# Mutating a nanobody against a CopG domain protein

The target is a ribbon-helix-helix CopG domain-containing protein from Limosilactobacillus.

Target sequence: MPKQTTIRLPIELTQSVDELAERLGFSRSDIIKTAILRYLLTDRLNDFNETTVGSGNFVRTVIYLNDNLKGYLKQLSSATNTSINALIIYATLKTCDHYSKLLTELGL

Starting nanobody (VHH), numbered sequentially along the chain: EVQLVESGGGLVQPGGSLRLSCTASGMTGSIKAMGWYRQAPGNQRELAATILGFGFLKYADSVKGRFTISRDKNTVYLQMNSLKPEDTAVYYCHLVSLSSSLTIPEYWGQGTQVTVSS

Predicted complex (target, then binder):
Amino acid sequence: MPKQTTIRLPIELTQSVDELAERLGFSRSDIIKTAILRYLLTDRLNDFNETTVGSGNFVRTVIYLNDNLKGYLKQLSSATNTSINALIIYATLKTCDHYSKLLTELGL
Amino acid sequence: EVQLVESGGGLVQPGGSLRLSCTASGMTGSIKAMGWYRQAPGNQRELAATILGFGFLKYADSVKGRFTISRDKNTVYLQMNSLKPEDTAVYYCHLVSLSSSLTIPEYWGQGTQVTVSS
Repeated sequence: MPKQTTIRLPIELTQSVDELAERLGFSRSDIIKTAILRYLLTDRLNDFNETTVGSGNFVRTVIYLNDNLKGYLKQLSSATNTSINALIIYATLKTCDHYSKLLTELGL
Repeated sequence: EVQLVESGGGLVQPGGSLRLSCTASGMTGSIKAMGWYRQAPGNQRELAATILGFGFLKYADSVKGRFTISRDKNTVYLQMNSLKPEDTAVYYCHLVSLSSSLTIPEYWGQGTQVTVSS
């Protein structure tokens, strides 16, 4: 049963997520969950960087995660000494960059 | 079967330096994180320094500017300069490996004592 999870994203990143969501026909939550699956489960975090997109303003964002994925994020957060929020920002940035490039290559 | 072998601890005067090393053997997967935690008597184990992936360095605020972490393949190093009595602790090598499951395999060394005392 997916449960509500609140995260805080930089406003510029949120705008990028919403633009991508519209282009792909997904919700904001779907984009962010896809990011978690793609970049936090199987990635070695090789280019992880705690980057702030924009300076100063974060937007409260709600996503829906099941208990297994939420538990995994808690373990990853503890094991890497990195907040869940920072990990999700990393994954979301990577996802936006990836699909922006892919859609451009495909002429979409 | 993953084993972490630490070395480099010891007794040093305040202001001195030590270099810790830790080598991982028996690895079958890639490394997500590798670094050092420390535990002083009566305290909880806390982060000293870690490398996420191969490039992002994290340090506890209490050691920034004095400790430098680096990694070469499966060996991680901690150069500890300007040591203070409060750095006295058992230092544990910590490794987080990549897994194909929804678990996060973590491995710990046996610990090496660092004592900073006049």

The site has two parts. Target residues L41 to E50 form a stretch, mostly loop, that offers backbone groups for hydrogen bonding and meets all three of the binder's CDR loops. Target residues Y72, Q75, L76, A79 and T80 form a helical face, covered mainly by CDR3 and followed by a loop at N81.

All structures and outcomes here are computed, so each verdict rests on prediction rather than measurement. Each variant is built on the best design so far, called the reference, and replaces it only by ranking better.

## K32L and S99G

Problem: CDR1 trades a lysine for leucine, and CDR3 a serine for glycine. How does this compare with the starting design?

Solution: Predicted binding is weaker. Binder K32 hydrogen-bonds to the target's D43 backbone and rests against its L76, while binder S99 only grazes target L41. Leucine cannot make that bond, but the variant has no reliable pose, so the cause stays open.

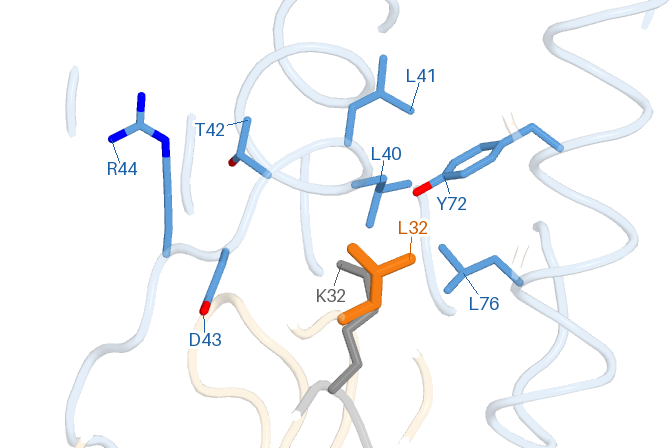
K32L near target D43 and L76, with the old side chain gray, the new one orange and target residues blue. These views use one predicted model apiece and draw its polar contacts as dashes; the discussion ignores those that don't recur across predictions.

## S30E, I31E and I104L

Problem: What happens with two glutamates in CDR1 and a leucine in CDR3?

Solution: The variant ranks far worse. In the reference, binder S30 and, marginally, I31 touch target R44, and binder I104 lies on target Y72, Q75 and L76. Glutamate near arginine looks attractive, but no dependable complex emerges to explain the loss.

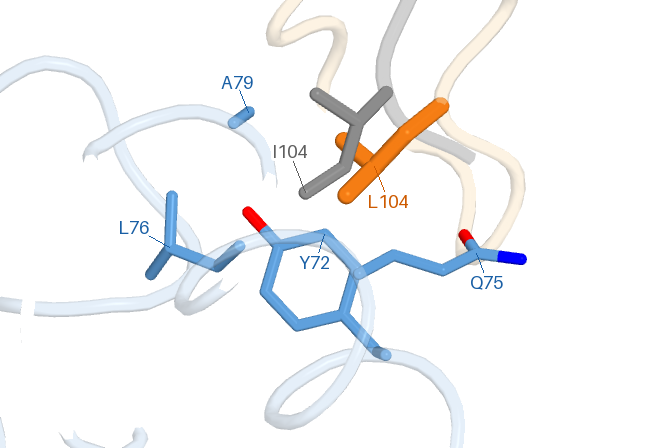
I104L beside target Y72, Q75, L76 and A79.

## K32R, L102Y and I104F

Problem: CDR1 takes an arginine and CDR3 two aromatic rings. What follows?

Solution: These mutations are predicted to diminish binding. All three original side chains touch the target helix, at Y72, Q75 or L76, and each replacement is larger. Crowding is plausible, though the variant cannot be placed with confidence.

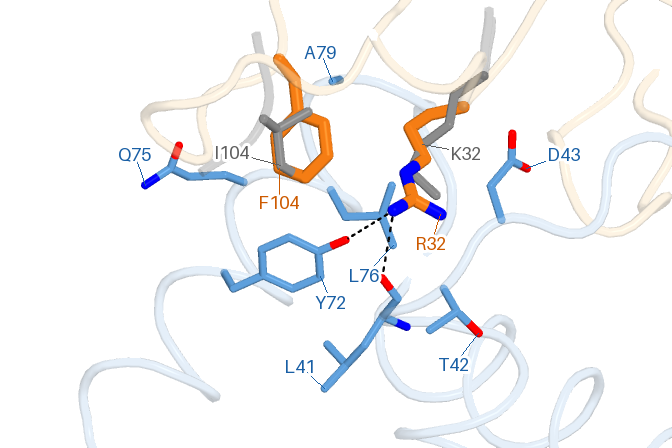
K32R and I104F with target D43, Y72, Q75 and L76.

## K32L and F56K

Problem: How does the binder fare when CDR1 gives up a lysine and CDR2 acquires one?

Solution: Predicted binding is far weaker. The mutations remove binder K32's bond to the target's D43 backbone and the ring that lies along target F48, N49 and E50. No trustworthy pose shows whether the new lysine reaches that glutamate, or which mutation costs more.

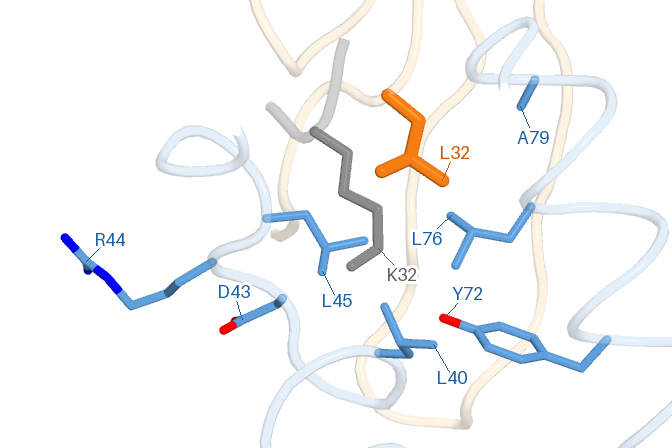
K32L among target D43, R44, L45 and L76.

## F56T and I104V

Problem: What do a threonine in CDR2 and a valine in CDR3 do?

Solution: The pair ranks better and is carried forward. Binder T56 covers less of the target loop than phenylalanine, but still touches target F48 and adds a hydrogen bond to its backbone, a natural job for a hydroxyl. Binder V104, one carbon smaller than isoleucine, keeps target Y72, Q75 and L76.

Elsewhere, binder S30 gains a bond to target R44, and binder K32 one to the target's L41 backbone, though binder L102 leaves that residue. Neither mutation can take sole credit.

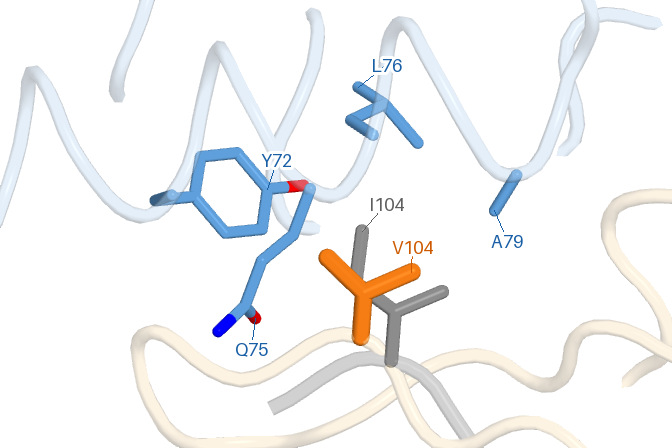
I104V against target Y72, Q75, L76 and A79.

## K32N, T56F and V104I

Problem: Binder positions 56 and 104 revert, and asparagine enters CDR1. Where does this rank?

Solution: It ranks far worse. Binder K32 bonds to the backbone of target L40, L41 and D43 and touches target L45 and L76, whereas the shorter N32 only rests against D43. Binder F56 regains its old packing without threonine's hydrogen bond, and I104 meets the same helix residues as valine. The lost bonds probably contribute, but the asparagine's effect is mixed with the reversions.

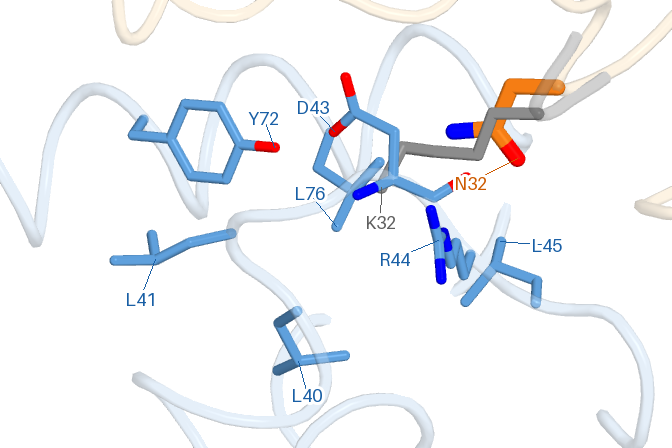
K32N with target L40, L41, D43, L45 and L76.

## G53R, L98Y and V104M

Problem: What results from arginine in CDR2, with tyrosine and methionine in CDR3?

Solution: Predicted binding falls sharply. Binder G53 skims target R44 to N46, binder L98 meets target T42 and R44, and binder V104 sits on the helix. Larger side chains may not fit these places, but the variant's placement is too uncertain to tell.

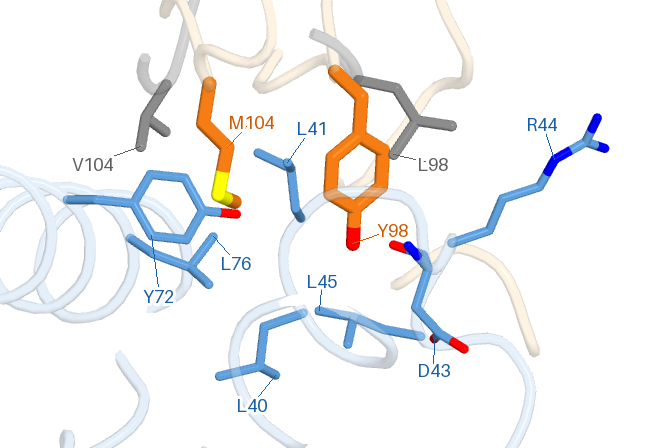
V104M and L98Y laid onto the reference pose, near target L41, R44, Y72 and L76.

## K32I and F54G

Problem: CDR1 takes an isoleucine, and a CDR2 phenylalanine becomes glycine. What is the effect?

Solution: Together they are predicted to boost binding, and both join the reference. Binder I32 gives up lysine's backbone bonds but keeps a hydrophobic contact with target L45. At binder position 54, a backbone bond to target N46 gives way to bonds with the target's F48 backbone and N49.

Binder T56 also gains bonds to target N49 and the E50 backbone, while binder S30 loses target R44. Glycine's flexibility may let CDR2 lie closer along the target loop, although its contribution is not isolated.

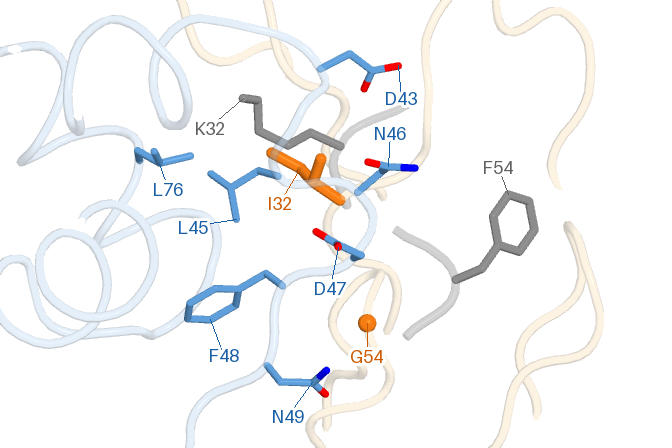
K32I and F54G with target L45, N46, F48 and N49.

## G53Y and G54I

Problem: What if two adjacent CDR2 glycines become tyrosine and isoleucine?

Solution: The variant ranks far worse. Binder G53 lightly touches target N46 to F48, and binder G54 bonds through its backbone to target F48 and N49. No credible pose results, but bulk and reduced flexibility could both disrupt this close approach.

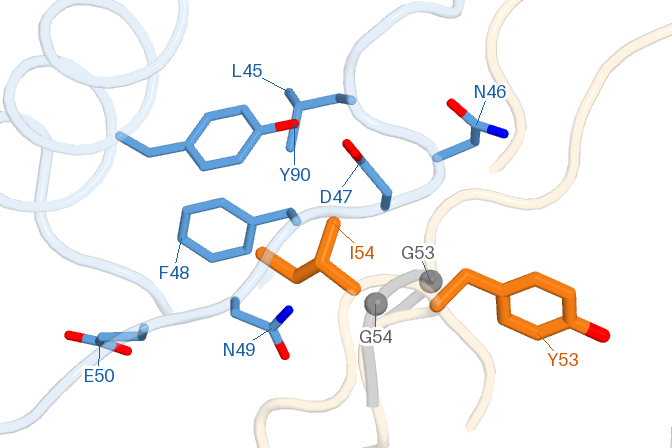
G53Y and G54I overlaid on the reference pose, beside target L45 to E50.

## G55T, V96L and S99M

Problem: How does threonine in CDR2 combine with leucine and methionine in CDR3?

Solution: Predicted binding is much weaker, and the binder shifts position. Its residue 55 moves from near target F48 and N49 to bond with target D43. Its residue 96 leaves target A79 for N68 and Y72, and its M99 finds no steady partner. The backbone pairing of binder G54 with target F48 disappears, suggesting that the new contacts are a poor exchange for the old arrangement.

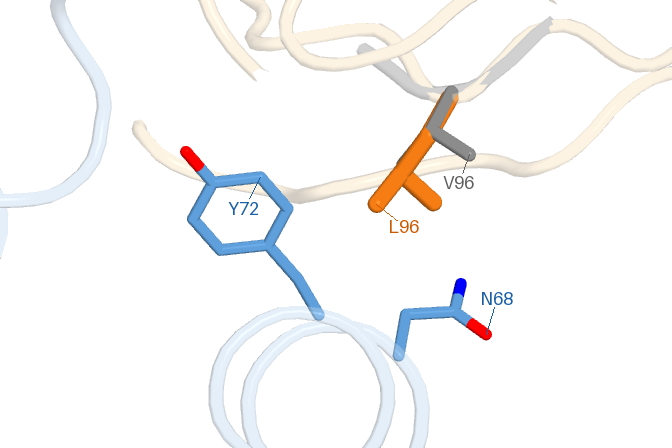
V96L near target N68 and Y72, with the old binder laid onto the new pose.

## G53H and T103W

Problem: Histidine enters CDR2 and tryptophan enters CDR3. How does the variant compare?

Solution: It ranks far below the reference. Both original residues make only glancing contact, binder G53 with target N46 to F48 and binder T103 with target Y72 and Q75. Light contact need not mean room for a ring, though without a reliable pose a clash is only a guess.

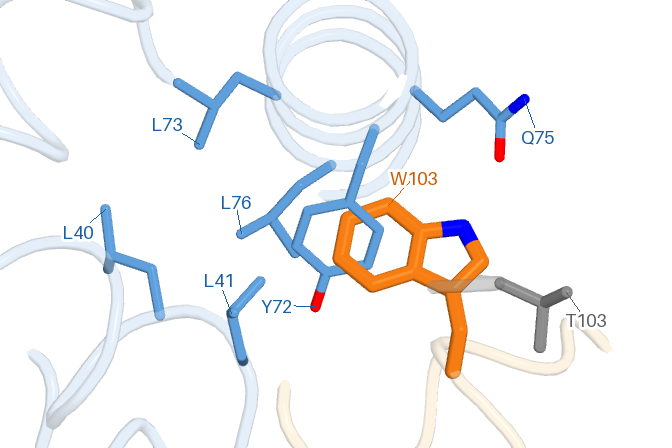
T103W superimposed on the reference pose, near target L41, Y72 and Q75.

## G53S, L98S and S99G

Problem: What comes of a serine in CDR2 and a serine-glycine pair in CDR3?

Solution: Predicted binding is stronger, and this becomes the reference. Where glycine hardly touched, binder S53 bonds to the backbone of target L45 and F48 and rests on target N46. Binder S98 keeps target T42 but drops leucine's contacts with target D43 and L45. The backbone of binder G99 now bonds to T42, which binder I32 also reaches. Small residues appear to suit this stretch by allowing close hydrogen bonding, but the gain belongs to the three as a set.

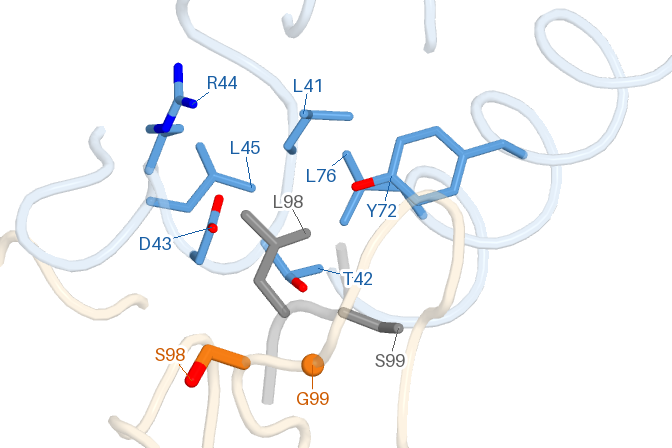
L98S and S99G beside target L41, T42, D43 and L45.

## S53L and S98T

Problem: These CDR2 and CDR3 serines become leucine and threonine. Which way does the prediction move?

Solution: The variant ranks worse. Binder L53 still touches target N46 but loses serine's bonds to the target backbone, and binder G55 loses its bond to target N49. Binder T98 keeps target T42 and adds D43. Leucine's bulk may disturb CDR2, though threonine could share the blame.

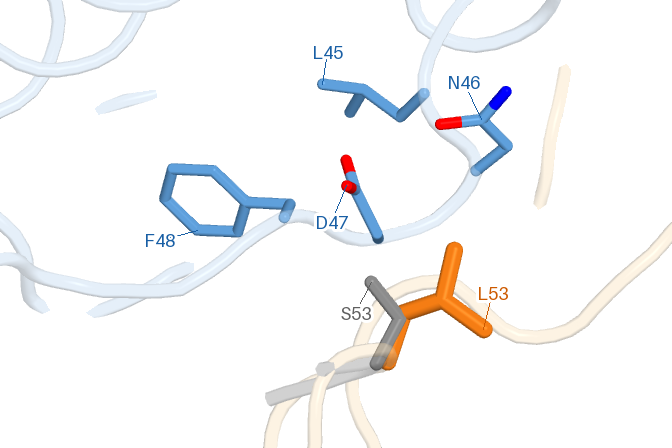
S53L with target L45, N46, D47 and F48.

## S30F and S53A

Problem: What do phenylalanine in CDR1 and alanine in CDR2 do?

Solution: Predicted binding is about the same, so the reference stays. Binder A53 loses serine's hydrogen bonds and touches target D47. Binder F30 spreads over target D43, L45 and N46, where serine only brushed N46. Either the new packing offsets the lost bonds, or smallness matters more than the hydroxyl at position 53.

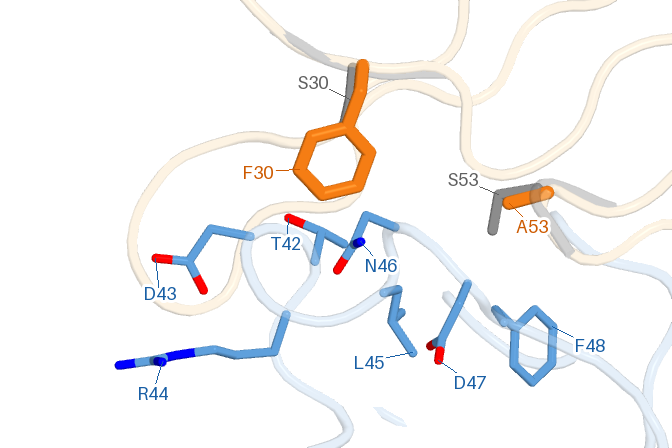
S53A and S30F along target T42 to F48.

## S53M and G54K

Problem: How do methionine and lysine fare side by side in CDR2?

Solution: They are predicted to diminish binding. Binder M53 lies against target L45 and N46, and binder K54 against target D47, but both positions lose their hydrogen bonds. Binder G55 and T56 also lose backbone bonds to target N49. Long side chains seem to loosen the pairing between the loops.

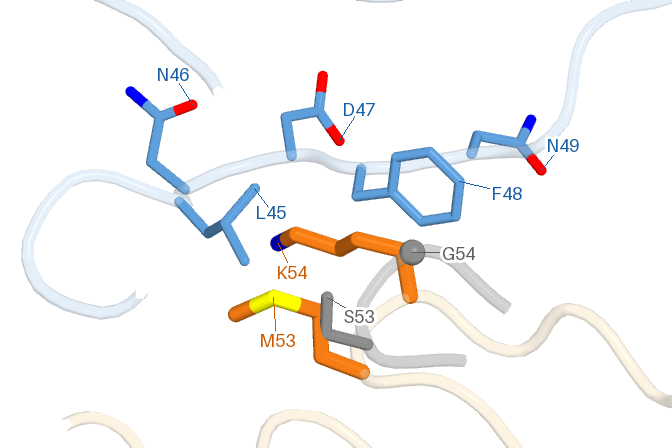
S53M and G54K beside target L45 to N49.

## S53L, S97H and V104T

Problem: What happens when leucine in CDR2 accompanies histidine and threonine in CDR3?

Solution: This combination ranks far worse. It removes the binder's S53 hydroxyl, enlarges its residue 97 near target T42, and puts a polar group where its V104 meets target Y72, Q75 and L76. Any of these could hurt, and no dependable structure separates them.

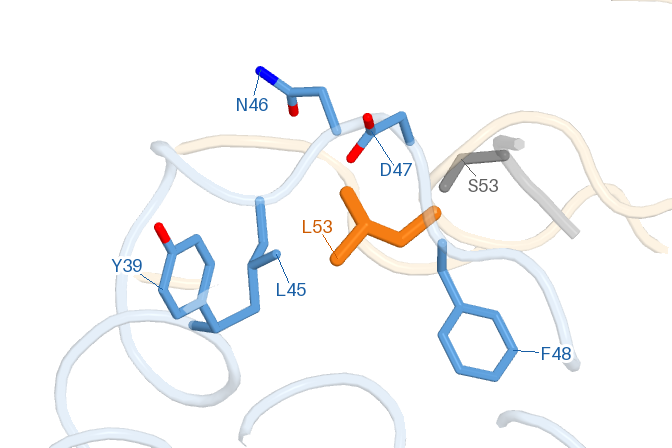
S53L near target Y39 and L45 to F48.

## L52F and T56R

Problem: CDR2 receives a phenylalanine and an arginine. What is the outcome?

Solution: Predicted binding weakens. Binder F52 keeps target F48 and T80 and adds N49 and E50. Binder R56 retains bonds to target N49 and E50 and reaches target T52, though threonine's side-chain bond to N49 goes.

Nearby, binder Y37 loses its bond to target N81, and binder K58 trades packing against target N81 and T82 for packing on E50 and another bond to N81. These mixed changes do not clearly explain the result.

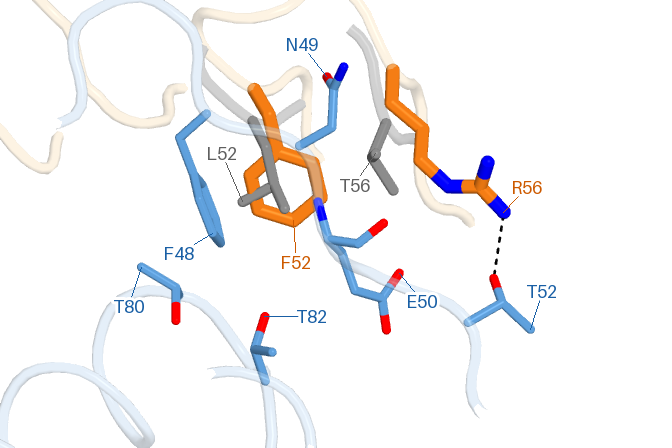
L52F and T56R with target F48, N49, E50, T52 and T80.

## K58H and H94G

Problem: What follows from histidine at CDR2 position 58 and glycine at CDR3 position 94?

Solution: The pair is predicted to diminish binding greatly. Binder K58 forms a salt bridge with target E50 and bonds to the target's N81 backbone, while binder H94 rests on target A79. Histidine is shorter than lysine and mostly neutral, and glycine has no side chain to pack. Both losses may matter, but the variant's pose is unresolved.

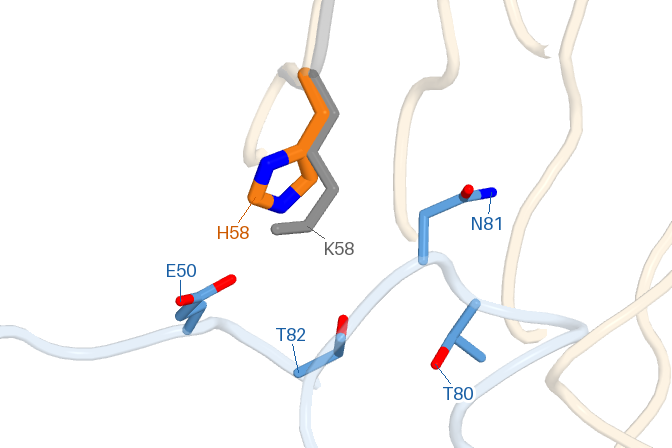
K58H placed on the reference pose, near target E50, T80, N81 and T82.

## What this target wants

The best design carries K32I, G53S, F54G, F56T, L98S, S99G and I104V. It ranks far better than the start, and its interface is predicted with confidence.

Final sequence: EVQLVESGGGLVQPGGSLRLSCTASGMTGSIIAMGWYRQAPGNQRELAATILSGGTLKYADSVKGRFTISRDKNTVYLQMNSLKPEDTAVYYCHLVSSGSSLTVPEYWGQGTQVTVSS

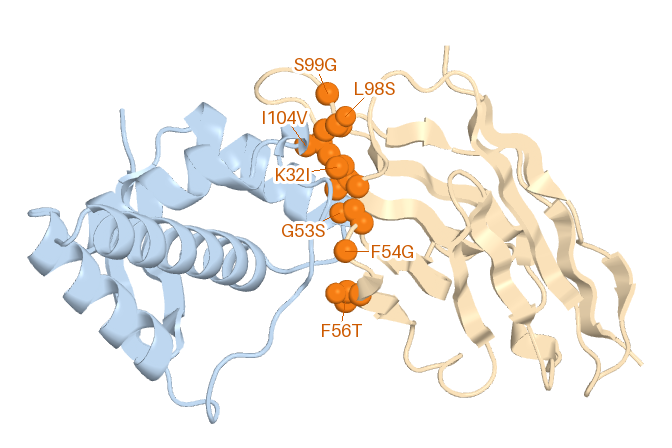
The whole final complex, with the target pale blue, the binder pale orange and side chains that differ from the start as orange spheres.

Because every variant changes several residues, preferences at single positions are inferences. Along target L45 to E50, the predictions favor a compact, hydrogen-bonding CDR2: serine or another small residue at 53, glycines at 54 and 55, and threonine at 56. Binder L52 and K58 span both parts of the site, leucine packing against target F48 and T80, and lysine linking target E50 and N81. Framework residues Y37 and L47 also meet target N81.

Near target T42, the favored binder combines hydrophobic I32 with small S98 and G99. On the helix, the predictions favor modest aliphatic side chains at binder positions 96, 102 and 104, with binder H94 and E106 retained against target A79.

They disfavor combinations that put bulk at binder positions 53 to 55, enlarge the CDR3 residues facing the helix, or remove K58 and H94 together.